# Refining a minibinder against a DUF86 domain-containing protein

The surface covered by this 91-residue minibinder comprised two helical stretches of a DUF86 domain-containing protein and the loop between them, a mixture of hydrophobic, polar and charged side chains. All structures and binding effects described here came from computational prediction, and none was measured at the bench.

Target sequence: MVDKELLSRKISQLREYLVALQNADDITWNKYEEDYRTRAFVERYLQLCIEKVIDIGNHFISFHRWREPDGYRDLFHVLHENGIIPEEHLKTFQNMVSFRNLLVHRYEKTDNEVIFDIFKRRLSDFDLFIILVTEWIKIRGNTRA

Starting binder: SEEKEAEIKRQKDIVAYTFQGMFYLFGPENDEADDLVLDEEEYAELTAEEWLELVDRFDEIFSDNDDASLKRFISALKERLRAVKELEAAQ

The two are predicted to dock like this:
């Protein structure tokens, strides 16, 4: 049985971080480049979103005792094998978690433009992940009997 | 020297993580790019010259993509790698 309350809290946390970023869609490159507080907000909240995606994925794997993944990219292959991530979206989430390393291992004066472009272009991937997870839960709930 | 080696490693880490961000942004839409996806240890083993060859292959695979940001990111990576190559050559 999936712990629906714990999983619902994790999804709500992801949605909270995502909405914060979505509400800040007026941030320009000039603001991002000039204002360290803006950079800290965007980069931290992107990191929080990606880490919550990983946390939710690991929750499914642990609860259902699926195959133990060999690294972050393999995490999404396990989710794919079990019907959460469709084939056409697998590379998107694998690349998302690989990108996380840029946020975690930030060096002073790294190339911030790649991060900024991800902020402007890729937030819908988090919406997609939420949809995929919630649809999987509904299907499994409907077939439990 | 230890300081030079640490700086080379630092610069190569920046290249690897930026490159992974570029994969996320532009997404491989064909399987030709799959060979460019390495693990962190594999990226760390590349010389600057090997890195430049890998970035050139990425550039070719996505040569029909007319996104101006993509061209800027590729150019910036190559410029950084040319500087690393000089550091590696300066003994």
């Amino acid at each position: 049985m999936v712990d629906k309350e714990l999983l619902s809290r994790k999804i709500s946390q992801l949605r909270e971080y995502l909405v914060a970023l979505q509400n800040a869609d007026d941030i320009t490159w000039n603001k991002y480049e000039e204002d360290y507080r803006t950079r800290a907000f965007v980069e931290r909240y992107l990191q929080l979103c990606i880490e919550k995606v990983i946390d939710i994925g690991n929750h499914f794997i642990s609860f259902h005792r699926w195959r133990e993944p060999d690294g972050y990219r393999d995490l999404f292959h396990v989710l794919h094998e079990n019907g959460i991530i469709p084939e056409e979206h697998l590379k998107t989430f694998q690349n998302m978690v690989s990108f996380r390393n840029l946020l975690v291992h930030r060096y002073e004066k790294t190339d911030n433009e790649v991060i900024f472009d991800i902020f402007k272009r890729r937030l819908s991937d988090f919406d997609l992940f939420i949809i995929l997870v919630t649809e999987w839960i509904k299907i499994r709930g409907n077939t439990r009997a | 020297s230890e300081e030079k080696e640490a700086e080379i490693k630092r610069q190569k880490d920046i290249v690897a993580y930026t490159f992974q961000g570029m994969f996320y942004l532009f997404g491989p839409e064909n399987d030709e790019a799959d060979d460019l996806v390495l693990d962190e240890e594999e990226y760390a083993e590349l010389t600057a010259e090997e890195w430049l060859e890998l970035v050139d292959r990425f550039d070719e695979i996505f040569s029909d993509n007319d996104d101006a940001s993509l061209k800027r990111f590729i150019s910036a990576l190559k410029e950084r790698l040319r500087a690393v190559k000089e550091l590696e050559a300066a003994q």

The binder's first helix lay across the target from Y107 to N95, while its fifth helix met the target around E113 and V114. Each variant was built from the best design so far, the incumbent, and compared with it.

## 1. Position 16

The first substitution was A to K at position 16, in the binder's first helix, where alanine had no stable contact with the target. The change was predicted to leave complex formation essentially unaffected, so the starting design stayed. Lysine found no lasting partner either, which probably left its charge with little to do.

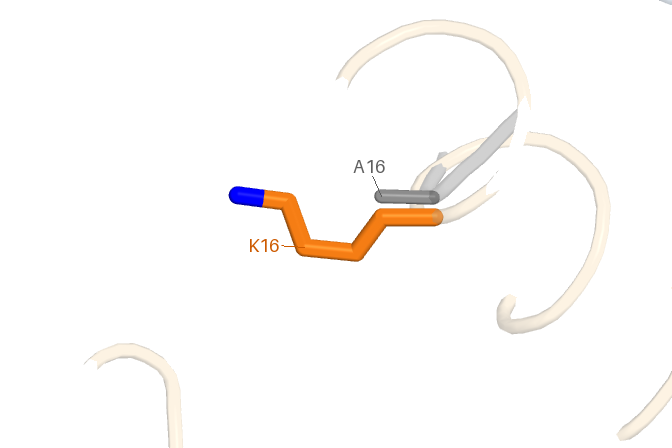
A to K at binder position 16, with the old side chain gray and the new one orange; target residues, blue in these close-ups, are too distant to appear here. Here and below, any dashes link polar atoms that lie close in one sampled model; the text counts only contacts that most of the models share.

## 2. Position 28

P to S at position 28 replaced a binder loop residue that only grazed the target's K91 and N95. Against the incumbent, predicted binding was stronger, and this variant took over. Serine rested against the target's T92 and hydrogen-bonded to N95, although binder F23 lost its backbone bond to that asparagine. A small residue able to donate hydrogen bonds, which proline cannot do, plausibly suited this polar patch.

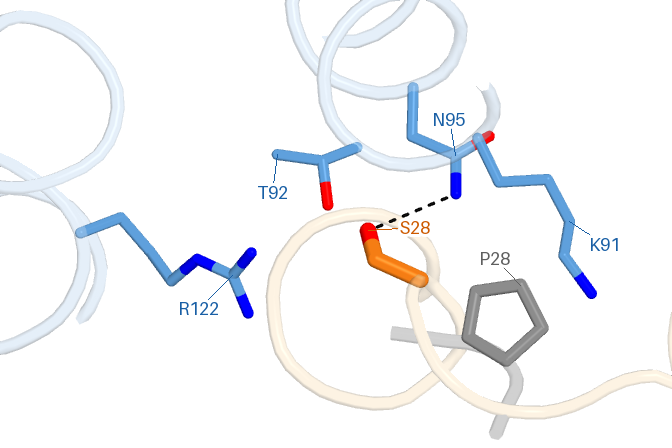
P to S at position 28 near target K91, T92, N95 and R122, with the old binder laid onto the new pose.

## 3. Position 73

F to Y at position 73 altered a ring in the binder's fifth helix that leaned on the target's E113 and V114. The model suggested unchanged binding, and the incumbent remained. Tyrosine kept those contacts and added hydrogen bonds to the target's D117 and the backbone of E113. Such bonds may only repay the cost of taking polar groups out of water.

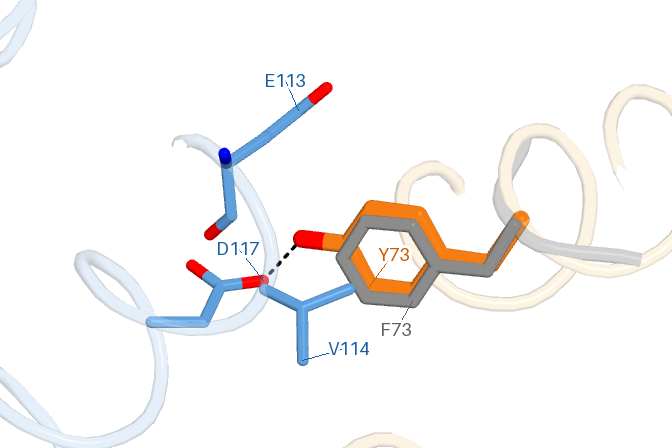
F to Y at position 73, with target E113, V114 and D117.

## 4. Positions 10 and 21

This variant paired R to M at position 10 with G to E at position 21, both in the first helix. Arginine had lain against the target's Y107, and glycine had just brushed its F99, V114 and I118. In the prediction, the mutant looked like a large step backward. The binder adopted a different pose, with M10 against the target's N101 and H105 and E21 in a salt bridge with its R122. The hydrophobic patch facing glycine may have had no room for a charged side chain, though neither substitution was tested alone.

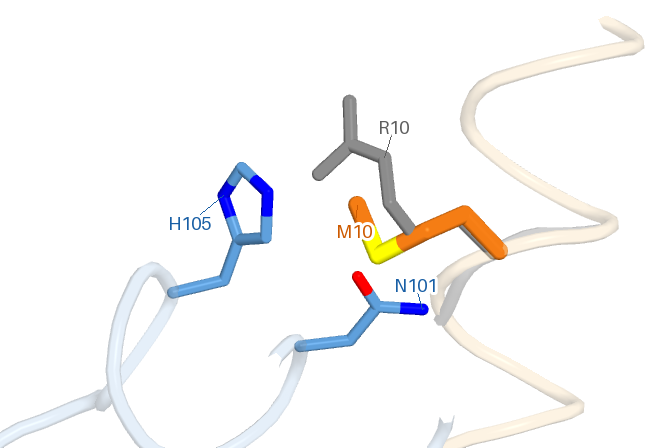
R to M at position 10 near target N101 and H105, with the old binder laid onto the new pose.

## 5. Positions 17 and 72

Y to F at position 17 came with R to Y at position 72. The first-helix tyrosine had nestled among the target's N101, L102, H105 and Y107, and the fifth-helix arginine had formed a salt bridge with its E113. The model indicated that the pair likely disfavored complex formation. Binder F17 kept the same neighbors, while binder Y72 touched and hydrogen-bonded to the target's E113. Losing either the charge pairing or the hydroxyl at position 17 could explain the decline.

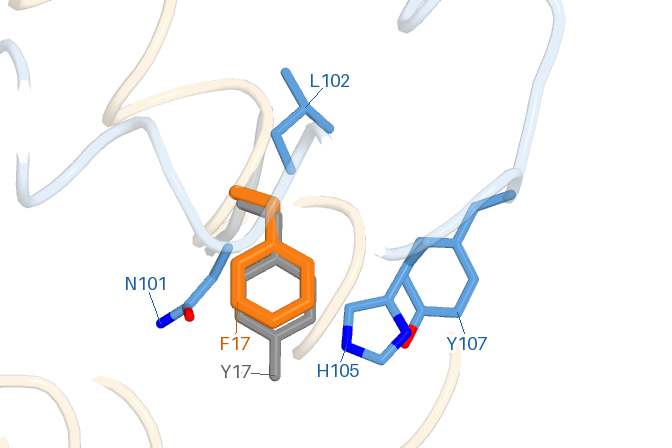
Y to F at position 17, with target N101, L102, H105 and Y107.

## 6. Positions 10 and 20

R to Y at position 10 was combined with Q to H at position 20, also in the first helix. Arginine had touched the target's Y107, and glutamine had touched its S98 and hydrogen-bonded to N101. Predicted binding was weaker than the incumbent's. The new side chains still met Y107 and S98, but histidine made no bond to N101, and binder R80 lost one to the target's T110. These losses may have contributed, but the two substitutions could not be separated.

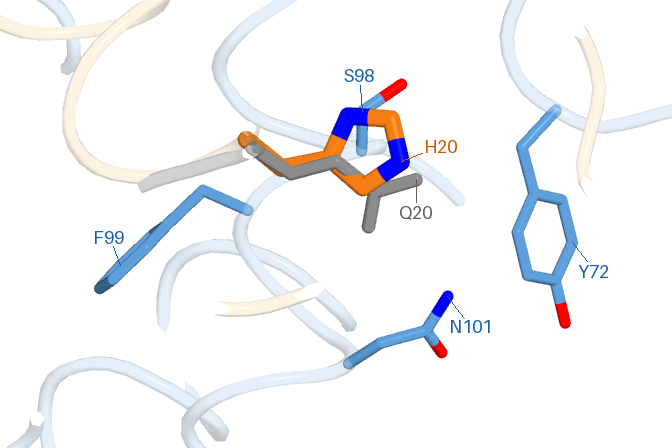
Q to H at position 20, with target Y72, S98, F99 and N101.

## 7. Positions 17 and 73

Y to P at position 17 and F to V at position 73 replaced two binder rings, one spanning the target's N101, L102, H105 and Y107, the other its E113 and V114. The calculation suggested poorer binding. Proline reached only L102 and valine only V114, and binder D67 moved near the target's like-charged D117. The smaller side chains probably covered too little surface, and proline may also have strained the helix.

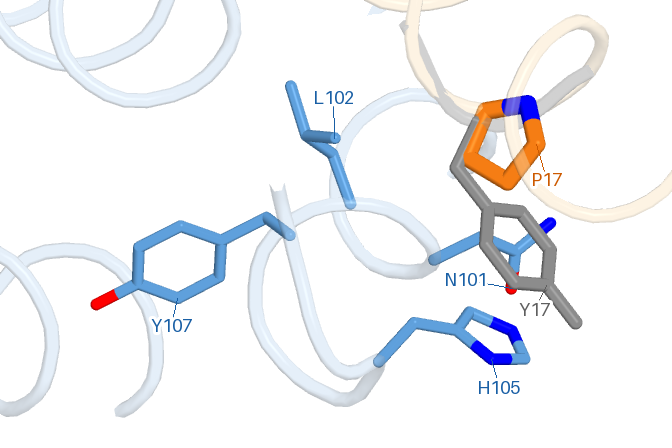
Y to P at position 17, with target N101, L102, H105 and Y107.

## 8. Position 14

I to Y at position 14 changed a first-helix residue that sat against the target's Y107 and E108. As modelled, the mutant looked like a wash, and it was not kept. Tyrosine gave up those contacts for a hydrogen bond to the target's N112, while binder T18 lost its bond to the target's D111. Gains and losses along this loop apparently balanced.

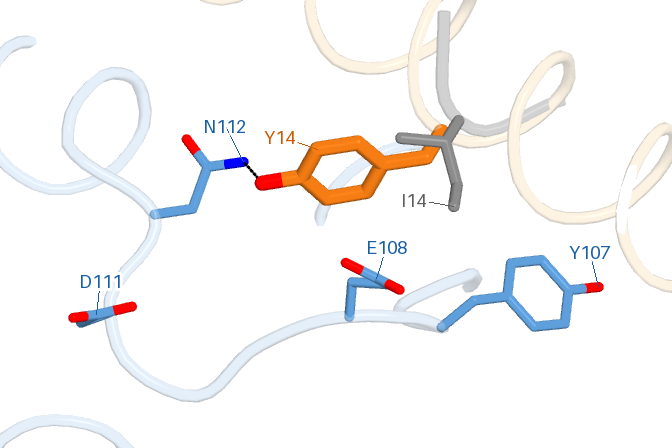
I to Y at position 14, with target Y107, E108, D111 and N112.

## 9. Positions 20 and 40

Q to T at position 20 accompanied E to M at position 40, in the binder's third helix. Both old residues had hydrogen-bonded to the target's N101, and glutamine had also touched S98. The pair was predicted to have little effect on complex formation, so the incumbent stood. Threonine still met S98, methionine only skimmed N101, and both bonds disappeared. They therefore seemed dispensable, which made the lost N101 bond an unlikely sole explanation for variant 6.

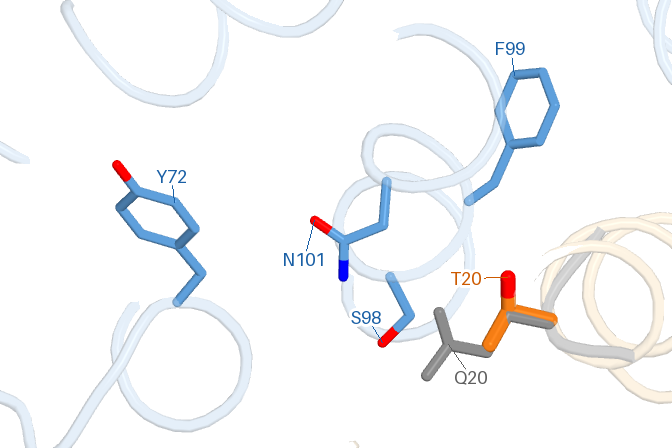
Q to T at position 20, with target Y72, S98, F99 and N101.

## 10. Positions 20 and 24

Q to M at position 20 was tried with Y to Q at position 24. Glutamine had engaged the target's S98 and N101. The first-helix tyrosine had lodged among the target's N95, M96, F99, I118, R122 and D125, hydrogen-bonding to D125. Relative to the incumbent, computed binding was far weaker. Binder M20 touched the target's S98, F99 and L102, but Q24 retained only M96, F99 and I118. A flexible amide may have filled this pocket poorly, although the partner substitution could share the blame.

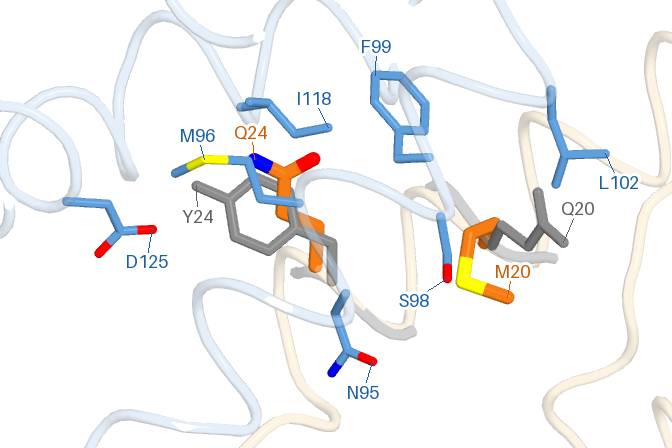
Y to Q at position 24 and Q to M at position 20, with target N95, M96, S98, F99, L102, I118 and D125.

## 11. Position 24

Y to E at position 24 changed only that tyrosine, with its pocket contacts and its bond to the target's D125. The prediction pointed to much poorer binding. The model could not place the binder reliably, so no new contacts could be read. Glutamate would presumably put a negative charge among hydrophobic side chains and near the acidic D125.

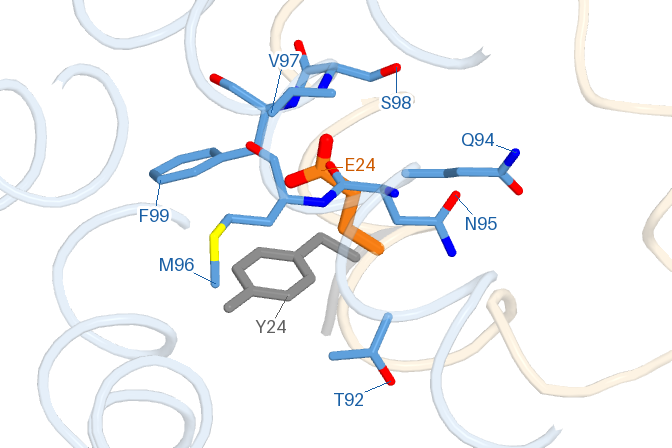
Y to E at position 24 near target N95, M96 and F99, with the variant laid onto the earlier design's pose.

## 12. Positions 21 and 24

G to P at position 21 joined Y to V at position 24. Glycine had lightly touched the target's F99, V114 and I118, and tyrosine had reached through the neighboring pocket to D125. Computationally, this mutant looked like a major setback. Proline pressed against the target's F99, L102 and V114, while valine kept most pocket contacts but lost D125. Binder Y17 also slid away from the target's N101 and H105. Both proline and valine are less suited to a helix than many residues, and either may have disturbed its seating.

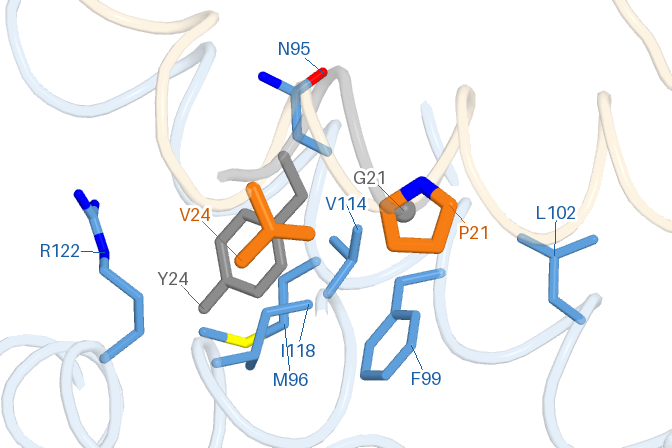
Y to V at position 24 and G to P at position 21, with target M96, F99, L102, V114, I118 and R122.

## 13. Position 24

Y to F at position 24 removed just the hydroxyl that had bonded to the target's D125, leaving the ring that had lain by M96, F99 and I118. This was predicted to disfavor complex formation, though less severely than the earlier changes here. Phenylalanine kept the other pocket contacts but lost D125, and binder E29 lost a salt bridge with the target's R122. The ring thus seemed to supply much of the fit, with the hydroxyl adding to it.

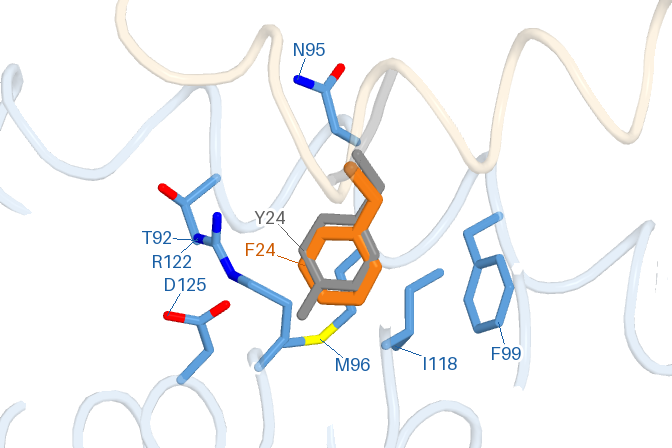
Y to F at position 24, with target N95, M96, F99, I118, R122 and D125.

## 14. Positions 20 and 34

Q to R at position 20 came with D to Y at position 34, in the binder's second helix. Glutamine had met the target's S98 and N101, and aspartate had formed a salt bridge with its K91. Modelled binding was weaker than for the incumbent. Arginine hardly reached S98, while tyrosine lay against K91 and hydrogen-bonded to the target's R73. The new bond perhaps failed to offset the lost charge pair, or arginine may have fitted badly.

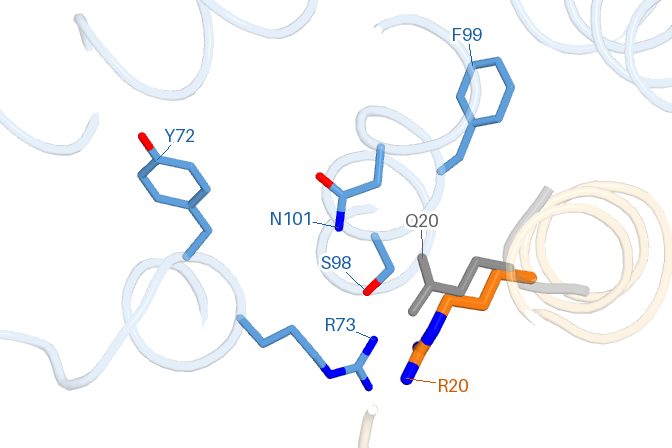
Q to R at position 20, with target Y72, R73, S98, F99 and N101.

## 15. Positions 14 and 24

I to T at position 14 was paired with Y to K at position 24. Isoleucine had touched the target's Y107 and E108, and tyrosine had occupied the pocket between its M96 and D125. The model suggested far poorer binding and gave no trustworthy arrangement of the complex. Although threonine's share was unknown, the result resembled that of glutamate at position 24, hinting that neither charge could replace the ring.

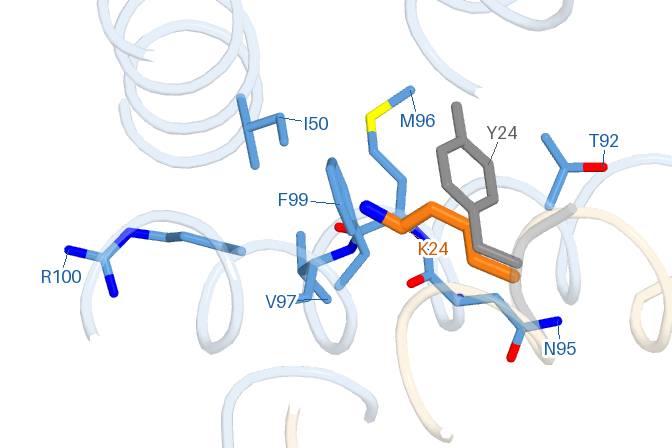
Y to K at position 24 near target N95, M96 and F99, with the variant laid onto the earlier design's pose.

## 16. Positions 23 and 73

F to M at position 23, in the first helix, was combined with F to Y at position 73. The former phenylalanine had rested on the target's N95, the latter on its E113 and V114. By prediction, the mutant looked like an improvement, and it became the incumbent. Binder M23 made a backbone hydrogen bond to the target's N95. Binder Y73 kept the old contacts, lay against the target's D117, and bonded to both D117 and the E113 backbone. Because this tyrosine alone had been neutral, the gain probably required methionine, by itself or in combination. Its flexibility may have let the helix settle, but the contacts did not establish this.

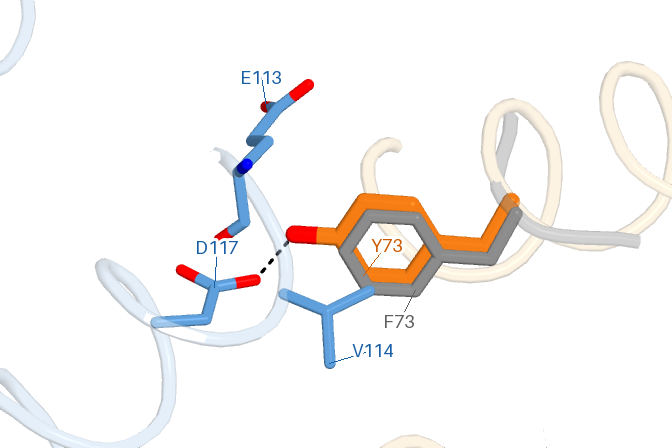
F to Y at position 73, with target E113, V114 and D117.

## 17. Position 25

L to F at position 25 enlarged a first-helix residue that lay against the target's D117, I118 and R121. The substitution was predicted to disfavor complex formation and was not kept. Phenylalanine retained those neighbors and added the target's R122, while binder T18 lost touch with the target's D111. The contacts offered no clear explanation, though the rigid ring may have crowded the site.

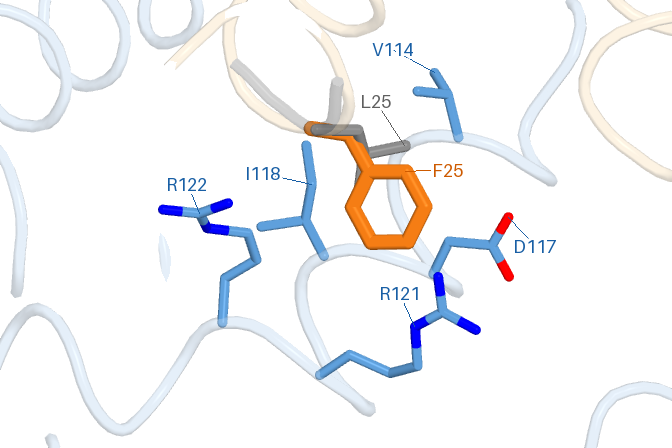
L to F at position 25, with target V114, D117, I118, R121 and R122.

## The resulting design

The best design was variant 16, carrying P to S at position 28, F to M at position 23 and F to Y at position 73. It was predicted to bind better than the starting design, with a confidently modelled interface.

Final binder: SEEKEAEIKRQKDIVAYTFQGMMYLFGSENDEADDLVLDEEEYAELTAEEWLELVDRFDEIFSDNDDASLKRYISALKERLRAVKELEAAQ

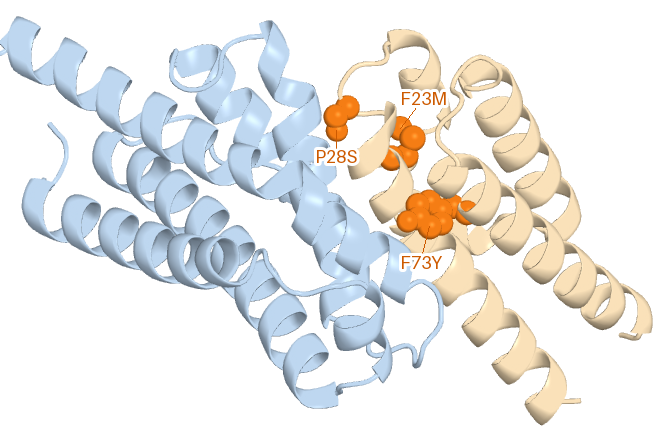
The final complex, with the target pale blue, the binder pale orange and side chains that differ from the start shown as orange spheres.

## What the predictions favored for this target

Above all, the predictions favored tyrosine at binder position 24, with its ring against the target's M96, F99 and I118 and its hydroxyl bonded to D125. Every variant that replaced it fared worse. They also preferred leucine to phenylalanine at position 25, a small polar serine at 28, and methionine at 23 together with tyrosine at 73.

Evidence from paired substitutions was less certain. It supported keeping binder Y17 against the target's L102, H105 and Y107, R10 beside Y107, glycine at 21, and the salt bridges from binder D34 and R72 to target K91 and E113. Binder positions 14, 16, 20 and 40 each tolerated a change without benefit.

The choices to avoid, by these predictions, were charged or smaller residues at position 24, proline in the first helix, and trading salt bridges for aromatic contacts. Extra contacts alone did not ensure better predicted binding.